Target, a LysR substrate-binding domain-containing protein from Stenotrophomonas (possibly one domain of it): MQRDELAILHLLPEELGGTCAAENRVFVPPWVAAQKRSIDLLTVLPMMRAGKLNRYSAVPVFRGSSFVPAEIAIHAQDPAGFATTIDIW

Starting design, a 91-residue minibinder: SAAVYYPEDVEVQNLPGGRQLVTFTLRPRGPVELTDAEKARDLWMIVRHFEEKRRRAPSGRLSPSDEQKYQFYLAMAREYERLAEEERRAQ

Modelled complex:
Amino acid sequence: MQRDELAILHLLPEELGGTCAAENRVFVPPWVAAQKRSIDLLTVLPMMRAGKLNRYSAVPVFRGSSFVPAEIAIHAQDPAGFATTIDIW
Amino acid sequence: SAAVYYPEDVEVQNLPGGRQLVTFTLRPRGPVELTDAEKARDLWMIVRHFEEKRRRAPSGRLSPSDEQKYQFYLAMAREYERLAEEERRAQ
């Protein structure tokens, strides 16, 4: 059961101002949630607190009929820049 | 999570073949309090994912991009594990 479990991931985490709106939620494997949390809290948040990032965007990319994204493209900017992609499937 | 609302500067754009591009102005809502042990646990989960991906690959190797990510997360997992052990010993 748990090894087949999906986690609900907020594209913009609550710590950075995200909400529970449907547009901000995706279903992902737990390791994806762990990687996203690492990116957001260990990289993006410190840069934001240093004044280096003020804009954040996330693009979940879906393939076929799956409701689980195949990748999540993350960009944060203004005035600095940061970009990474989580390859899920 | 219901206690947090979208920032007023949210922009939503529909993308071909995908769902939506959601762009936010960043506004921190409070302190983030992951312990070093919690960080290490997350990082080891990511490392195990890359190890499994390598094992399943027909070549037995990760792509160059995935290899770089693997090495980055492995280094982070080891460092936060070390820090968590140091915190326990200081208690």

The site spanned a helical face of the target, including W31, A34, Q35 and L42, and a neighboring strand running from N54 to V59. The binder's second strand paired with that target strand, the loop after it lay against target L16, G17 and M48, and its two helices covered the helical face. All structures and outcomes described here came from computational prediction, and none was measured.

The first variant, I46→L, was predicted to destabilize the complex severely. Binder I46, in the first helix, had rested against target A34 and Q35, and with leucine the binder could not be placed reliably. The two side chains are the same size but branch at different carbons, which suggests that this position was sensitive to shape.

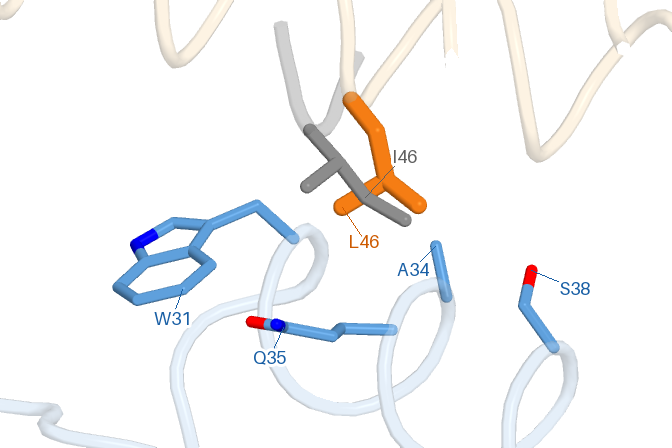
Binder I46→L near target W31, A34, Q35 and S38, with the old side chain gray, the new one orange and target residues blue. The close-ups each come from a single predicted structure, whose polar contacts are dashed; only those that persist from model to model count as bonds in the text.

T25→V, in the binder's second strand, left predicted affinity about the same. Threonine had made a hydrogen bond to target R55, whereas valine, similar in shape but without a hydroxyl, only grazed target N54 and R55. Binder V32 also lost contact with target L41. The hydrogen bond appeared dispensable.

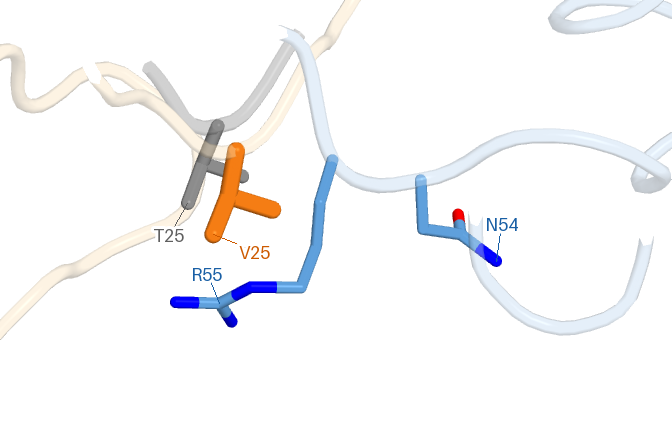
Binder T25→V beside target N54 and R55.

With P7→I, the binder was predicted to bind worse. This loop proline had made only glancing contact with target G17, and the variant yielded no dependable binding mode. So small a contact does not explain the loss, though the rigid proline ring may have helped to shape the loop.

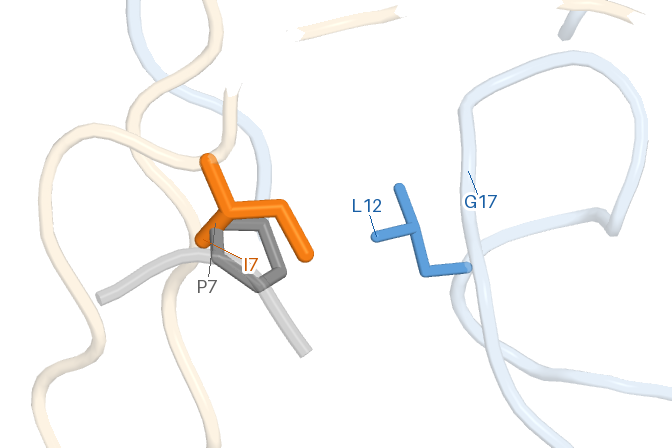
Binder P7→I with target L12 and G17.

V4→A produced no appreciable predicted gain or loss. Neither side chain at this binder loop position touched the target consistently. The model did lose the backbone hydrogen bonds from binder V22, F24 and L26 to the target strand, and the contacts do not explain why this carried no cost.

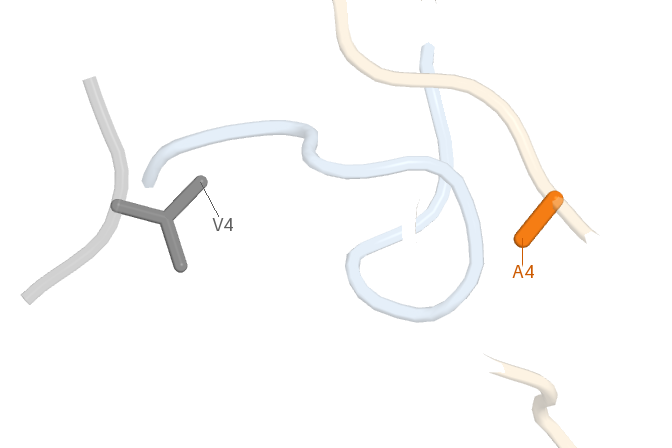
Binder V4→A, with the old binder overlaid on the new pose and no target residue near enough to draw.

V22→L was also neutral in the prediction. This position in the binder's second strand kept its backbone hydrogen bond to target A58, and the longer leucine reached target L11. Binder V32 meanwhile lost contact with target E15, and the added hydrophobic contact brought no net benefit.

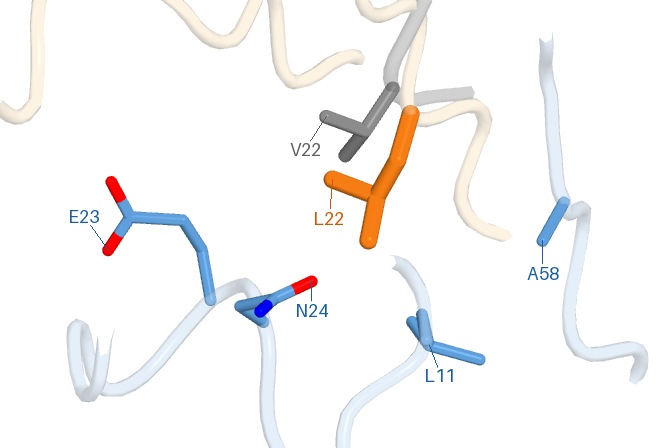
Binder V22→L among target L11, E23, N24 and A58.

At the adjacent strand position, L21→F was predicted to bind about as well as the starting design. Phenylalanine lay against target V59, as leucine had. The pose shifted, however, and binder L26 lost side-chain contact with target N54 and Y56, as did binder V32 with target L41. The larger ring was accommodated but found no new partner.

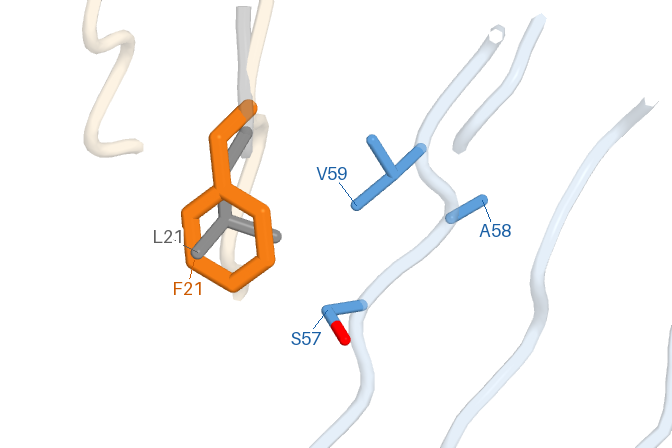
Binder L21→F next to target S57, A58 and V59.

Q13→E made little difference to predicted stability. Neither residue at this position in the binder's first strand had lasting contact with the target, so the added negative charge probably had nothing there to attract or repel.

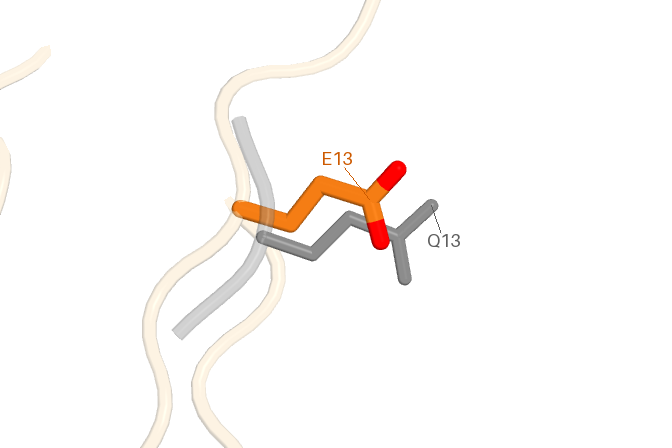
Binder Q13→E, with no target residue close enough to be shown.

After T25→S, predicted affinity was essentially unchanged. Serine retained the hydroxyl and the hydrogen bond to target R55. Elsewhere, binder Y5 met target L45, and binder L26 traded a contact with target N54 for one with L12. Together with the valine variant, this suggested that position 25 accepted small side chains whether or not they bonded to the arginine.

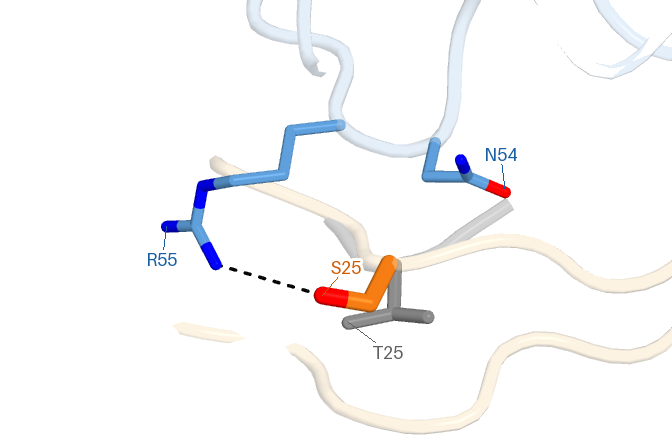
Binder T25→S alongside target N54 and R55.

I46→V was predicted to stabilize the complex, and this variant became the working design. Valine kept the contacts with target A34 and Q35, while binder L43, on the same helix, gained one with target L42. Valine shares isoleucine's branch at the β-carbon but is one carbon shorter. Given the leucine result, a plausible reading is that the position suited a compact, β-branched side chain that let the helices sit closely.

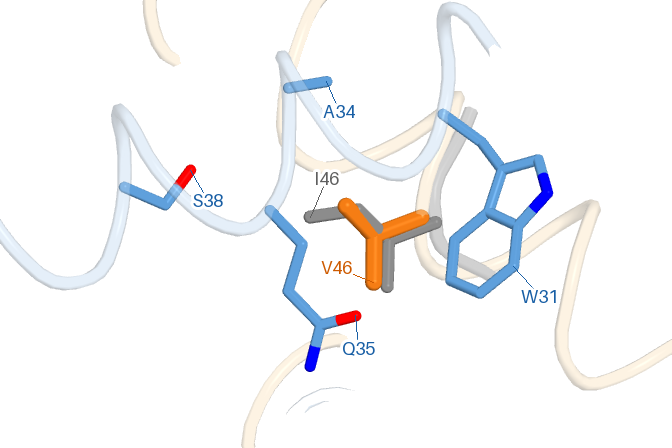
Binder I46→V facing target W31, A34, Q35 and S38.

R27→F, in the loop after the binder's second strand, left predicted binding level with the working design. Arginine had only brushed target L16, and phenylalanine did little more against L16 and G17. A salt bridge between binder K69 and target D87 also disappeared. Neither a positive charge nor an aromatic ring seemed to matter much at position 27.

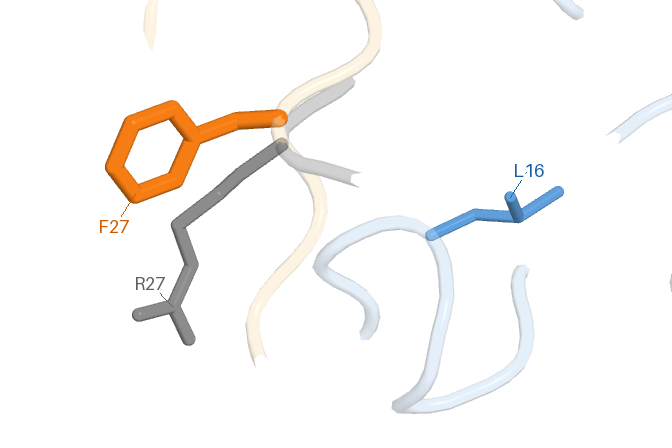
Binder R27→F near target L16.

For M45→Q, predicted affinity fell. The methionine, in the binder's first helix, had nestled against target P30, W31 and A34, and glutamine kept the latter two but lost P30. Although similar in length, glutamine ends in a polar amide, which probably made it a poorer match for this nonpolar patch.

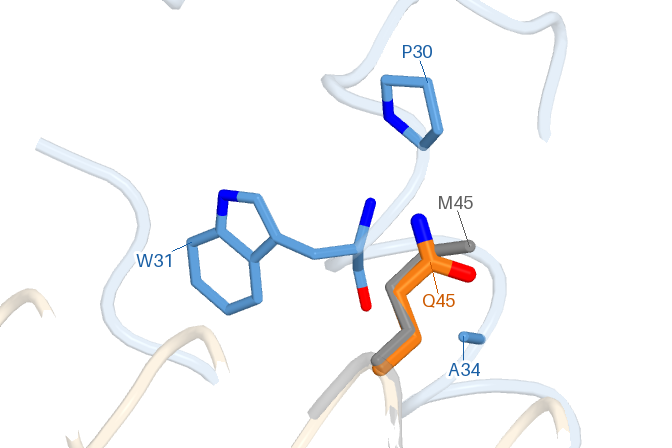
Binder M45→Q against target P30, W31 and A34.

Y73→R gave a large predicted loss. From the binder's second helix, the tyrosine had both leaned on target Q35 and formed a hydrogen bond with it. With arginine, the prediction did not settle on a credible arrangement of the complex. Arginine can donate hydrogen bonds, but its flexible, charged side chain presumably could not replace the rigid ring and its hydroxyl.

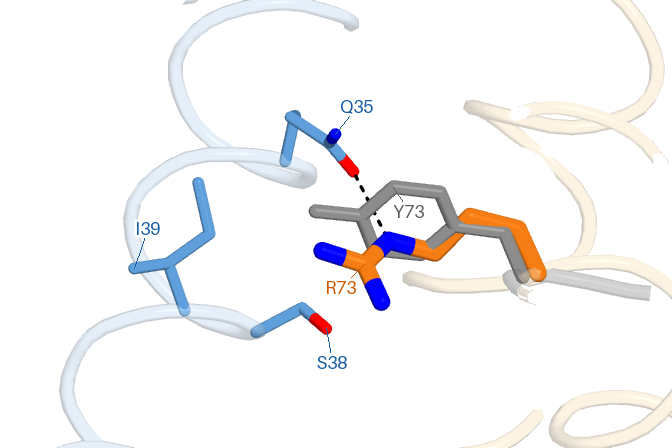
Binder Y73→R with target Q35, S38 and I39.

T23→W brought a large predicted gain and was carried into the working design alongside V46. The threonine, in the binder's second strand, had scarcely reached target Y56 and S57. Tryptophan spread across target R55, Y56 and S57 and extended to H75, A76 and Q77 on another strand. Around it, binder L21 moved from target V59 to H75, binder V22 made a backbone hydrogen bond to target S57, and binder E11 regained a salt bridge with target R55 seen in the starting design. The broad indole ring likely covered sheet surface that threonine had left open.

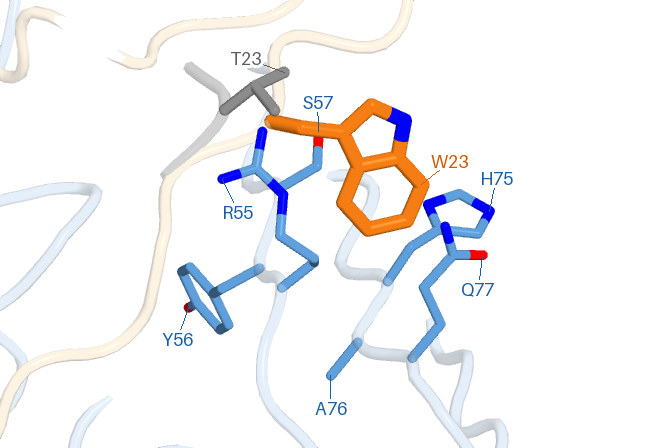
Binder T23→W over target R55, Y56, S57, H75, A76 and Q77.

L43→F, in the binder's first helix, was predicted to destabilize the complex. Phenylalanine kept leucine's contact with target L42 and added S38, but binder M76 lost its own contact with that target leucine. Binder R29 gained a hydrogen bond to the backbone of target G18, and binder D66 was no longer close to the like-charged target D87, yet the balance remained unfavorable. The bulkier ring may have disturbed the fit of the binder's helices around target L42.

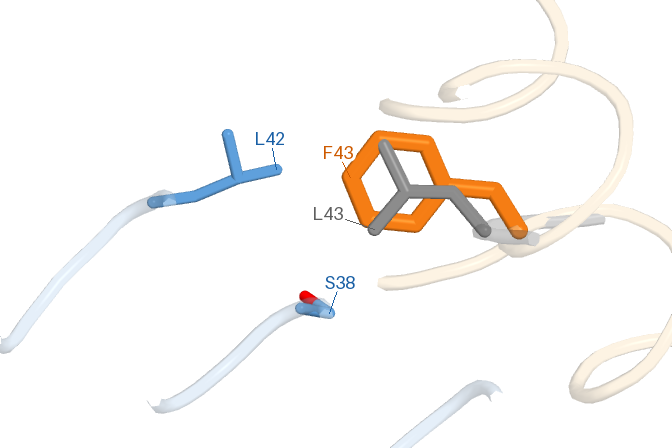
Binder L43→F beside target S38 and L42.

With P28→D, predicted affinity rose, and the change joined V46 and W23 in the working design. The loop proline had rested on target M48. Aspartate preserved that contact and formed a salt bridge with target R49. In the same loop, binder G30 gained a backbone hydrogen bond to that arginine, and binder R29 settled against target E15. Pairing a negative charge with the arginine was the likely source of the gain, perhaps helped by a more flexible backbone.

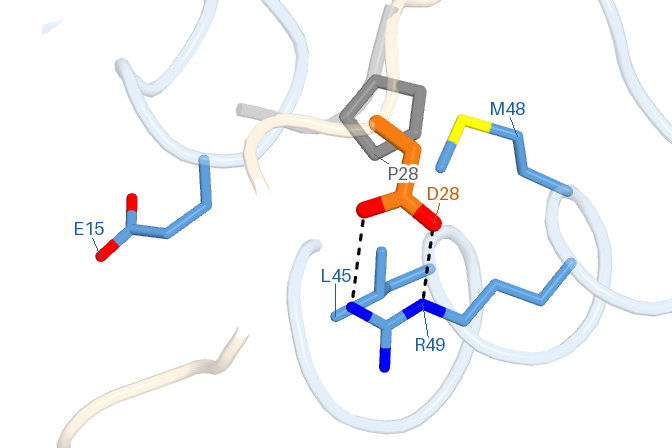
Binder P28→D among target E15, L45, M48 and R49.

The H49→V variant was predicted to bind far worse. The histidine, in the binder's first helix, had lain against target W31. In the variant the pose shifted, valine met target W89 instead, and binder M45 lost contact with target P30 and A34. The histidine ring may have held this part of the helix in register on the tryptophan, a role that short valine could not fill.

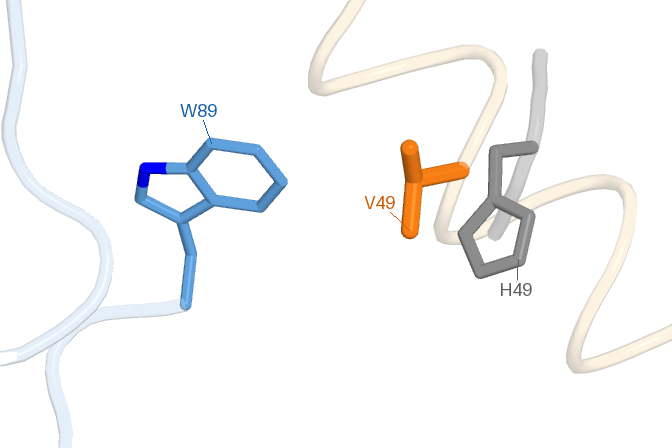
Binder H49→V and target W89, with the old binder superimposed on the new pose.

M76→I, in the binder's second helix, had no clear effect on predicted affinity. Methionine had reached target L42, whereas isoleucine made no persistent contact with the target. That contact therefore seemed expendable, and its loss alone probably did not account for the earlier L43→F result.

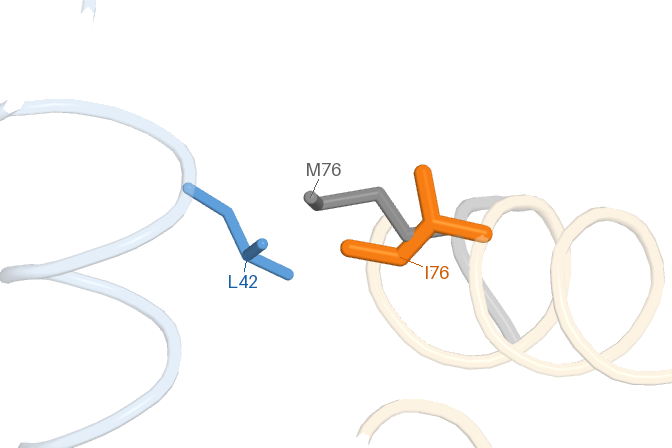
Binder M76→I near target L42.

The best design overall combined I46→V, T23→W and P28→D. It was predicted to bind far better than the starting design, and its interface was modelled with confidence.

Final design: SAAVYYPEDVEVQNLPGGRQLVWFTLRDRGPVELTDAEKARDLWMVVRHFEEKRRRAPSGRLSPSDEQKYQFYLAMAREYERLAEEERRAQ

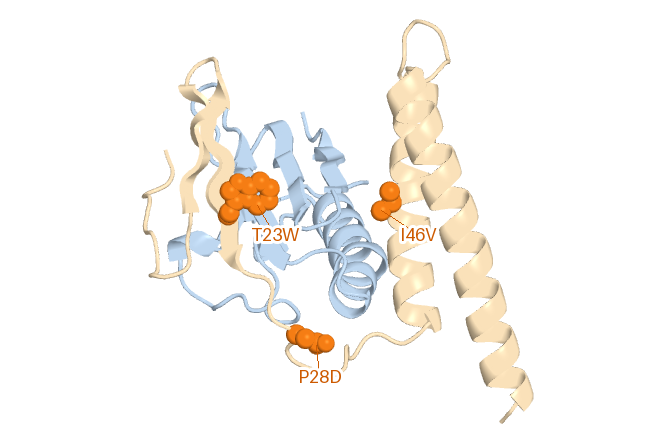
The whole final complex, with the target pale blue, the binder pale orange and the side chains that differ from the start as orange spheres.

Against this target, the predictions favored a binder that engaged both the sheet and the helical face. On the sheet side, they favored a large aromatic residue, tryptophan, at binder position 23, covering target R55 to S57 and reaching H75 and Q77. Binder F24 and L26 supplied backbone pairing and hydrophobic contacts nearby, although neither was varied. In the following loop, the preference was for an acidic residue at binder position 28, opposite target R49.

On the helical face, the predictions favored close fit over added bulk: a small β-branched valine at binder position 46 against target A34 and Q35, nonpolar methionine at 45 against target P30, W31 and A34, and leucine at 43 against target L42. They also favored keeping the rings of binder H49, on target W31, and binder Y73, on target Q35. The changes to avoid were leucine at 46, valine at 49 and arginine at 73, all with large predicted losses, followed by glutamine at 45, phenylalanine at 43 and isoleucine in place of P7. Binder positions 4, 13, 21, 22, 25, 27 and 76 tolerated the changes tried but gave no predicted gain.